Reading a nanobody interface with a clostridial ribosomal protein

A phenylalanine on a strand stands out in a site built otherwise from small, aliphatic, polar and charged residues. The site belongs to ribosomal protein L7Ae/L30e/S12e/Gadd45 from Clostridia, and the sequence here may be one domain of it.

Target: MKSDEVFSILGITQKAGKLISGLDCVERSVNANKVFLIIISKDISENTQKKIKELSTRKNIAMISWGISDELGRAIGKKKRKVIGITDKGIAKEISRRINLLTGVGDID

The binder is a nanobody of 118 residues, with three binding loops, CDR1, CDR2 and CDR3, on a supporting framework.

Starting design: EVQLVESGGGVVQPGGSLRLSCAASGFTINNSYMAWYRQAAGIERELIASIFLFGLTRYVDSVKGRFTISRDNSENTMYLQMNSLRAEDTGLYYCARRELNPLGRIYWGQGTLVTVSS

Modelled complex:
């Protein structure tokens, strides 16, 4: 139930024009310094994950893994999506806050 | 290889202060969930403070207002400032890192000992 809130925020973010998706689009926007948070799906391939992790590290952009590609795509009204970029700092912080609450700071597993 | 090395532990009187450091290598701390745990004799490790993306922090009630977690991304180091120390704060302090991917592993340092005694 609470994980639905993250997906709902993603949908709103897409409608507001503050979300980009797809590896190529996200890479371009990261290189243009427009991205504040990268979200990758849990079912992303290791090769793609390594590529986006390298970019995240080089550009010092926060990155998290959330949802599977079907869920991410559905949340933003698209087909499967494995890589998403958030282009608004305030929204990126709110998404991160919500995910932090859901992953349980006191939960070790 | 991920490595976490704690330092800064020692013996201190009640009411005193210590600053713990956790030097990280093999990853960048700004993209990780980082935390401090402590283990007193005879009990399991307990989470006491964490720092997340965008500097979001959380503390257990027993340390709120006394402990401050922070990080310096340029030195790839996390800190725990401990003020107003009490005898019950005595224990082995570990830094920890948890990956947020589906198979998220927890990486532990070796710990640094804090002893609060009069």
């Amino acid at each position: 139930m609470k994980s639905d809130e993250v997906f709902s925020i993603l949908g709103i973010t897409q409608k507001a024009g503050k979300l980009i998706s797809g590896l190529d689009c996200v890479e371009r926007s990261v290189n243009a310094n427009k991205v504040f948070l990268i979200i990758i799906s849990k079912d992303i391939s290791e090769n793609t994950q390594k590529k986006i992790k390298e970019l995240s590290t080089r550009k010092n952009i926060a990155m998290i893994s959330w949802g599977i590609s079907d869920e991410l795509g559905r949340a933003i009204g698209k087909k499967k999506r494995k890589v998403i970029g958030i282009t608004d700092k305030g929204i990126a912080k709110e998404i991160s806050r919500r995910i932090n609450l859901l992953t349980g700071v006191g939960d070790i597993d | 290889e991920v490595q976490l090395v704690e330092s800064g532990g020692g013996v201190v009187q009640p009411g005193g202060s210590l600053r713990l450091s956790c030097a990280a290598s093999g990853f960048t701390i700004n993209n990780s969930y980082m935390a401090w745990y402590r283990q007193a004799a005879g009990i399991e490790r307990e989470l006491i403070a964490s720092i997340f993306l965008f500097g979001l922090t959380r503390y257990v009630d027993s340390v709120k207002g006394r402990f401050t977690i922070s990080r310096d991304n340029s030195e790839n180091t996390m800190y725990l400032q401990m003020n107003s120390l009490r005898a019950e704060d005595t224990g082995l302090y570990y830094c920890a890192r948890r990956e947020l991917n589906p198979l998220g592993r927890i990486y532990w340092g070796q710990g640094t000992l804090v002893t609060v005694s009069s």

Every structure and every shift in binding described here comes from computation, and none has been checked by experiment. Residues are numbered sequentially along each chain, without an antibody numbering scheme. Each trial mutates the incumbent, the best binder design so far.

Trial 1. What does N31H, in CDR1, do to the starting design?

Prediction: It scores about level with the start, which remains the incumbent. Neither version settles into a reliable position on the target, so there are no contacts by which to compare asparagine and histidine.

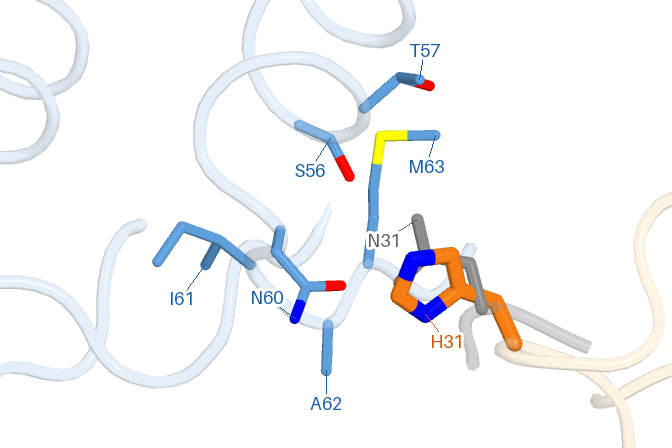
N31H near target N60, I61 and A62, with the old side chain gray, the new one orange and target residues blue. These views use one predicted model apiece and draw its polar contacts as dashes; the description keeps to bonds found in a majority of the models.

Trial 2. How does L103K+I106L, in CDR3, fare?

Prediction: The variant is expected to be a far stronger binder and becomes the incumbent. The nanobody now has a well-defined pose, with L106 against target I108 and K103 making no lasting contact. Leucine's shape may suit I108, or lysine may suit an exposed position, but the pair cannot be separated.

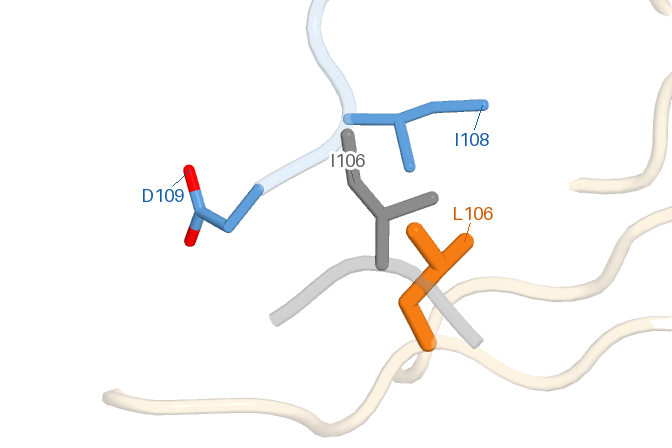
I106L beside target I108 and D109.

Trial 3. What follows from L100A+P102R in the same loop?

Prediction: This is a poorer predicted binder and is dropped. L100 lies against target I64 and hydrogen-bonds through its backbone to target S65, whereas alanine only grazes that strand. Position 102 moves from target I40, K42 and S65 to I64 and T103, and binder N31 and R98 lose contacts. A looser hold on the strand is plausible, though either mutation could be responsible.

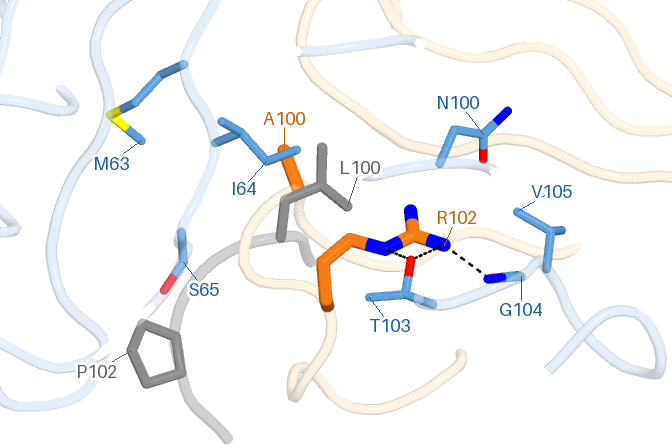
L100A+P102R near target I64, S65 and T103, with the old binder laid onto the new pose.

Trial 4. What happens when R58W+R98N replaces arginines in CDR2 and CDR3?

Prediction: The pair scores far below the incumbent. R58 hydrogen-bonds to the backbone of target N100, and R98 to that of target D107 while also resting on I108. The variant has no dependable pose. Arginine's long reach toward backbone oxygens may matter at either position or both.

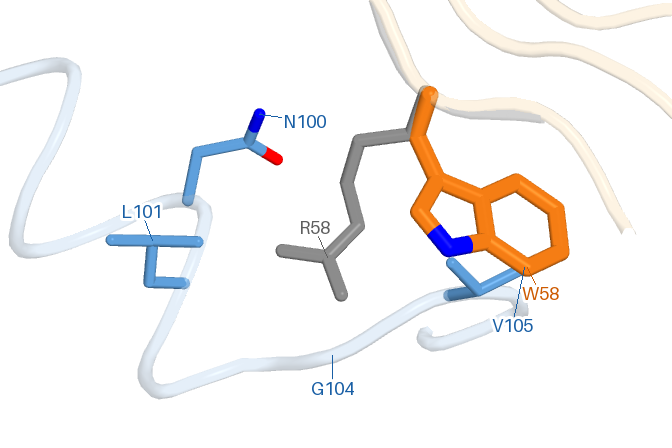
R58W near target N100 and G104, with the variant laid onto the earlier pose.

Trial 5. Where does Y33R+F54G, in CDR1 and CDR2, land?

Prediction: A much weaker binder is expected. In the incumbent, Y33 touches target I108, and F54 nestles among target L37, A62, A92, K93 and S96. With both rings gone, the binder cannot be placed reliably. Glycine would leave that pocket empty, though the new arginine may share the blame.

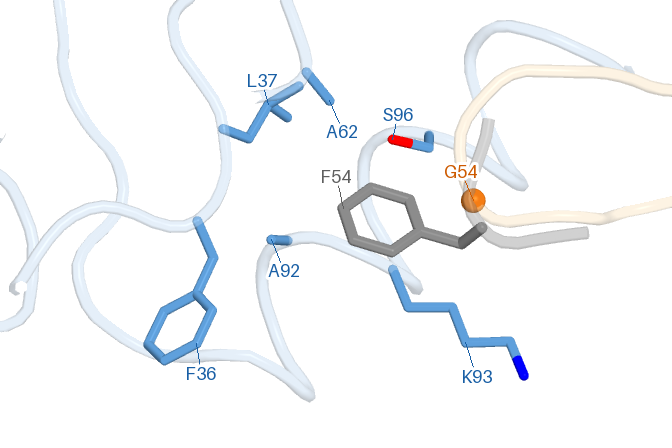
F54G among target L37, A62, A92, K93 and S96.

Trial 6. What about F54H alone?

Prediction: It is predicted to be very harmful. The phenylalanine's contacts give way to an uncertain pose, this time through a single mutation. Histidine keeps a ring but is smaller and more polar, which suggests that the pocket's leucine and alanines favor a substantial hydrophobic partner.

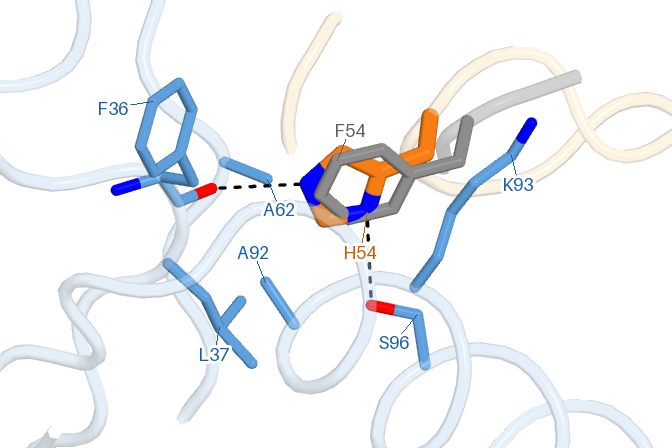
F54H among target F36, L37, A62 and A92.

Trial 7. With a pose established, how does N31T compare?

Prediction: Threonine scores below the incumbent. N31 hydrogen-bonds to both the backbone and side chain of target N60 and touches A62, while T31 keeps only the A62 contact. Binder R98 and L100 also lose hydrogen bonds. Threonine's shorter, branched side chain probably cannot reproduce the amide's geometry.

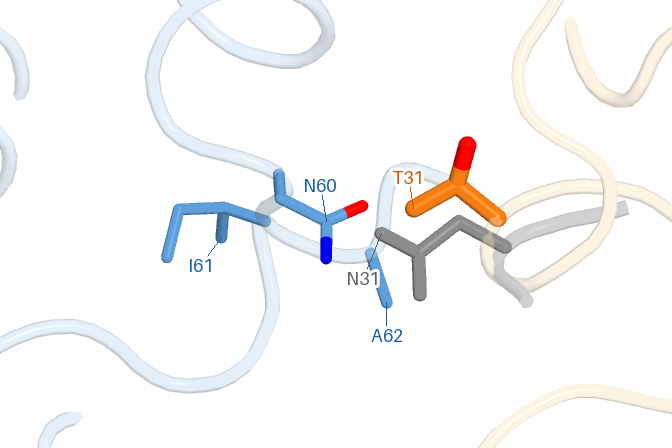
N31T beside target N60, I61 and A62.

Trial 8. And N31F, which puts a large ring there?

Prediction: The result is a poorer predicted binder. F31 spreads over target N60, I61 and A62, but its ring cannot replace the hydrogen bonds. Binder Y33, F52 and R58 lose contacts too, so the extra bulk may disturb how the loops sit.

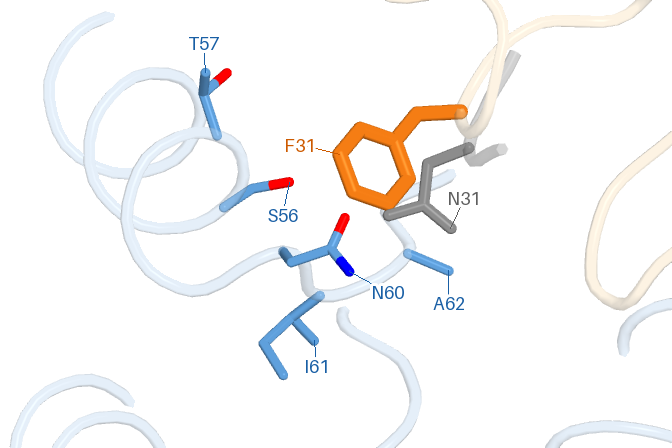
N31F beside target T57, N60, I61 and A62.

Trial 9. What comes of N31A+F54Y?

Prediction: Together they are predicted to be harmful, and the incumbent stays. A31 gives up the bonds to target N60 and only brushes I61 and A62. Y54 gains a hydrogen bond to the backbone of target F36 and keeps A92, K93 and S96, but loses L37 and A62. The new bond does not appear to offset the losses, although tyrosine's own effect is unknown.

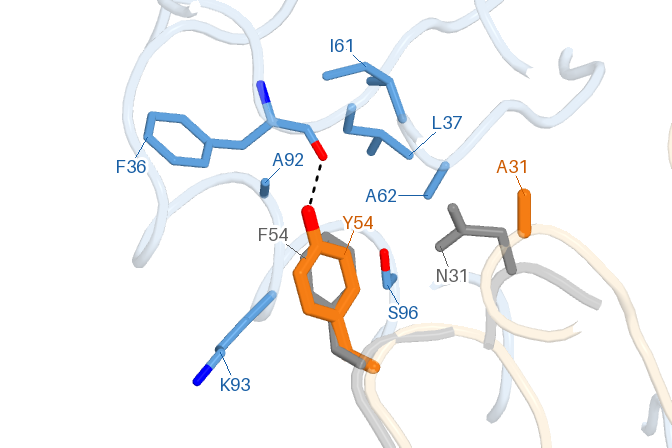
N31A+F54Y with target F36, L37, A62 and S96.

Trial 10. How does CDR2 take L56D+R58Y?

Prediction: The variant is a far poorer predicted binder. L56 rests on target S96 and R97, and R58 reaches the backbone of target N100, but the variant has no trustworthy pose. Putting a charge where leucine packed could be costly, as could losing the arginine's bond.

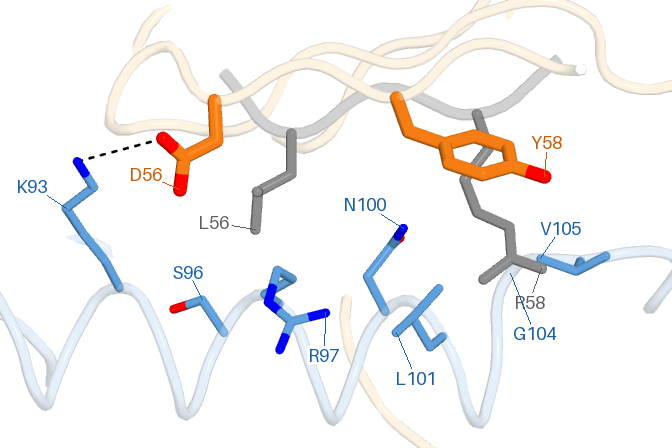
L56D+R58Y along target S96, R97, N100 and G104.

Trial 11. What is the effect of N101D, in CDR3?

Prediction: It is predicted to be helpful and is carried forward. N101 touches target Q49, whereas D101 forms a salt bridge with target K42. Aspartate is nearly the same size, so its charge is the likely benefit. Elsewhere, binder F52 gains target I99, and binder N31 trades target N60 and A62 for a bond to the I61 backbone.

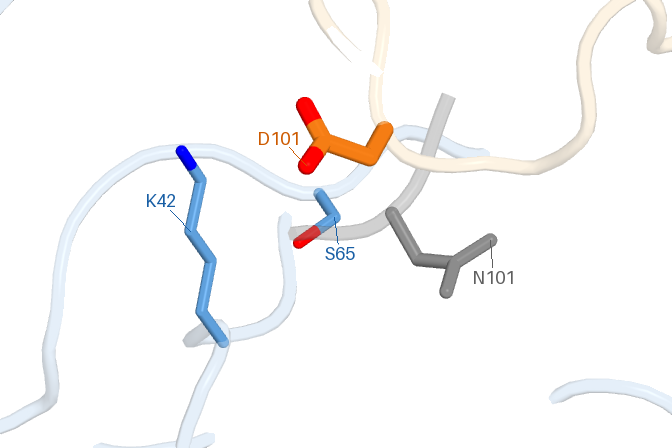
N101D near target K42 and S65, with the old binder laid onto the new pose.

Trial 12. What does R98K, an exchange of positive residues, do?

Prediction: Lysine is expected to give a weaker binder. In the new incumbent, R98 forms a salt bridge with target D107. K98 instead lies against target I108, and the pose shifts, rearranging other contacts. Charge alone seems insufficient, perhaps because arginine's broad tip offers hydrogen bonds that lysine cannot match.

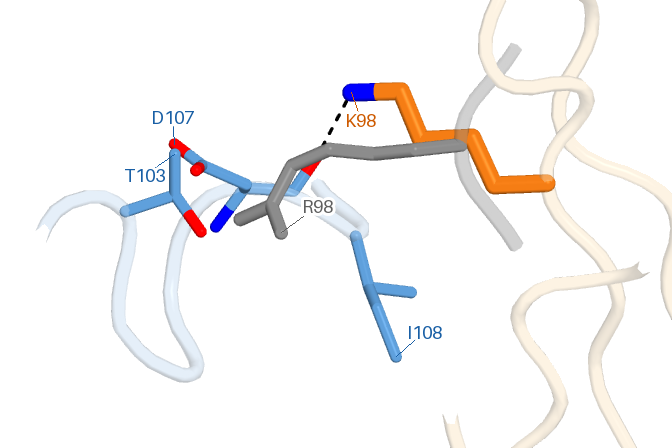
R98K near target T103, D107 and I108.

Trial 13. How does F52S, in CDR2, turn out?

Prediction: It scores far below the incumbent. F52 spans target I64 on a strand and S96, I99 and N100 on a helix. With serine no convincing pose emerges, probably because a small polar side chain cannot fill the space between them.

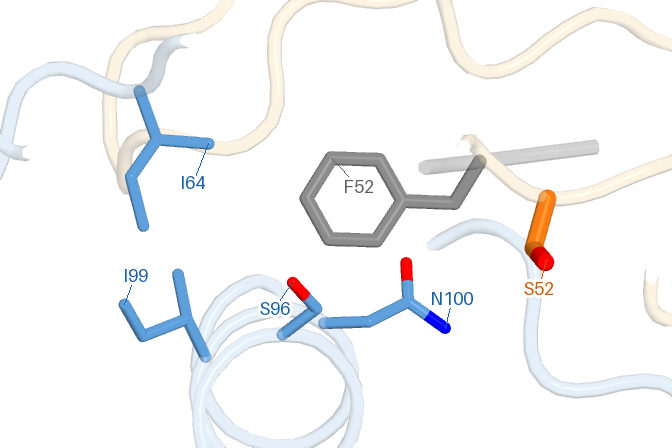
F52S among target I64, S96, I99 and N100.

Trial 14. What does R105T, in CDR3, bring?

Prediction: It is predicted to be harmless but no advance, so R105 stays. The arginine only skims target D109, and threonine finds no steady partner. Some contacts change elsewhere, but the result fits a position at the edge of the interface.

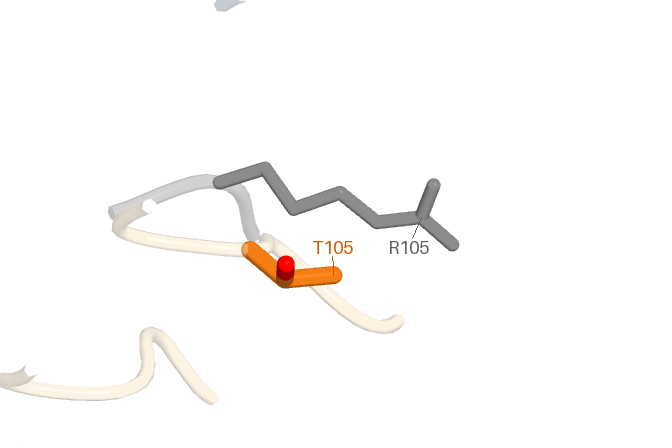
R105T with the old binder laid onto the new pose and no target residue close enough to draw.

Trial 15. Where does F54L+R98H stand?

Prediction: This pair is expected to make a much weaker binder. The incumbent has F54 in its pocket by target A62 and A92, and R98 paired with target D107, while the variant's placement is uncertain. Leucine lacks the flat ring, and histidine is short and mostly uncharged, so either could contribute.

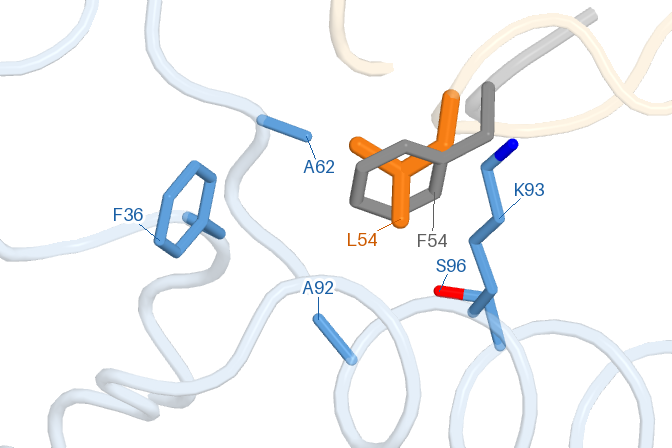
F54L among target A62, A92, K93 and S96.

Trial 16. What happens with P102Q, in CDR3?

Prediction: The variant scores above the incumbent and replaces it. P102 sits against target I64, W66, I99 and T103. Q102 instead hydrogen-bonds to the backbones of target K42 and I44, and through its own backbone to target Q49. Binder N31 also regains target N60 and A62. Removing proline's constraint while adding an amide may let the loop reach this polar patch.

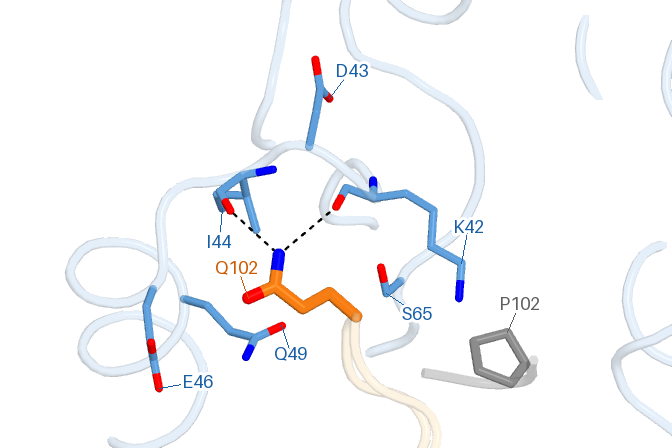
P102Q near target K42, I44 and Q49, with the old binder laid onto the new pose.

Trial 17. Next door, how does D101T fare?

Prediction: It makes a far poorer predicted binder. D101 now forms its salt bridge with target K53. T101 loses it, touching target I40 and M63 and making a backbone bond to Q49, while binder Q102 and N31 each lose a bond. Since aspartate outranks both asparagine and threonine, negative charge seems to suit this position near the target's lysines.

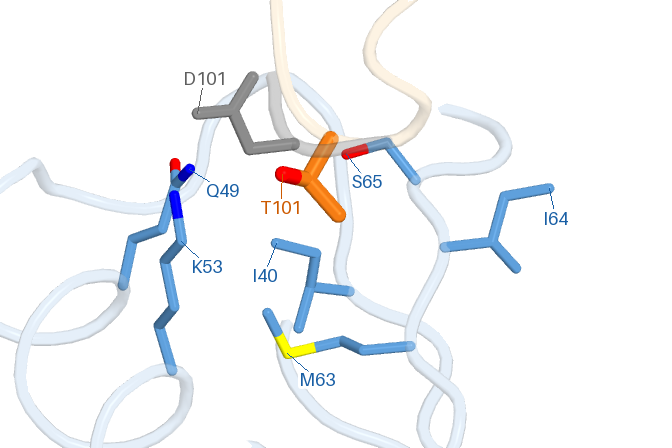
D101T with target I40, Q49, K53 and M63.

Trial 18. What about an aromatic ring in CDR3, through R98F?

Prediction: The mutation is predicted to be harmful. R98 here hydrogen-bonds to the backbone of target D107 and leans on I108, whereas F98 hardly reaches I108. As with lysine, losing the polar link to D107 is a likely cause.

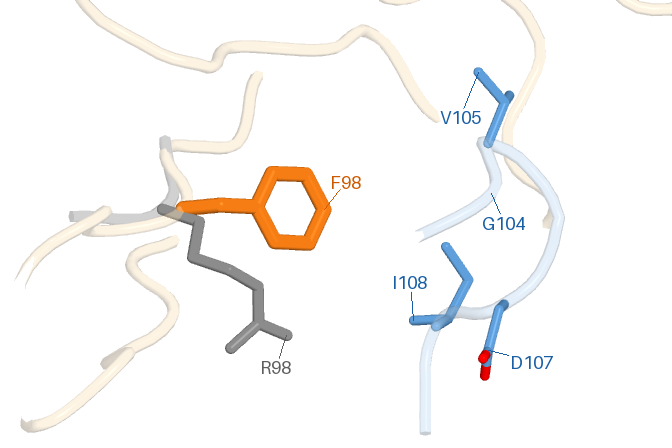
R98F near target V105, D107 and I108.

Trial 19. What results from Y33N+Q102Y, in CDR1 and CDR3?

Prediction: The pair scores far below the incumbent and is set aside. Y33 hydrogen-bonds to the backbone of target G106, and Q102 to those of target K42 and I44. The variant has no reliable pose. Asparagine may be too short for the first role or tyrosine too bulky for the second.

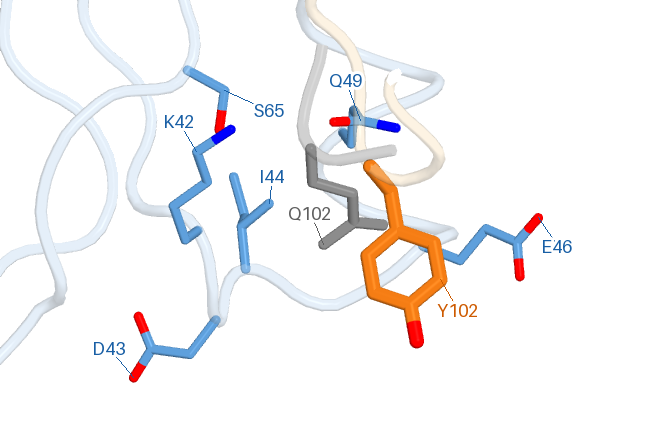
Q102Y near target K42, I44 and Q49, with the variant laid onto the earlier pose.

The best design overall is the one from trial 16. It carries N101D+P102Q+L103K+I106L, has a confidently modelled interface and is expected to be a far stronger binder than the start.

Final design: EVQLVESGGGVVQPGGSLRLSCAASGFTINNSYMAWYRQAAGIERELIASIFLFGLTRYVDSVKGRFTISRDNSENTMYLQMNSLRAEDTGLYYCARRELDQKGRLYWGQGTLVTVSS

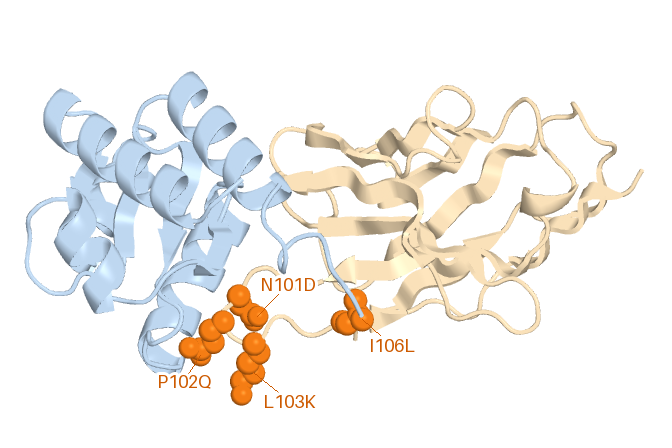
The whole final complex, with the target pale blue, the binder pale orange and side chains that differ from the start as orange spheres.

The predictions favor a binder with hydrophobic rings at its center. F52 and F54 cover the target surface running from A62 and I64 to the helix bearing S96, and single polar replacements at either are very costly. Binder L56 and R58 extend along that helix, L100 holds the target strand at I64 and S65, and Y33 reaches target G106, though these were only changed in pairs. Binder L106, which arrived with K103, joins framework Y37 and W108 around target I108.

Around that center, the predictions favor specific polar side chains: asparagine at 31 for target N60, arginine at 98 for target D107, aspartate at 101 for target K42 or K53, and glutamine at 102 for the target backbone at K42 and I44. They argue against smaller polar residues at binder positions 52 and 54, against removing the charge at 101, against threonine or phenylalanine at 31, and against lysine or phenylalanine at 98.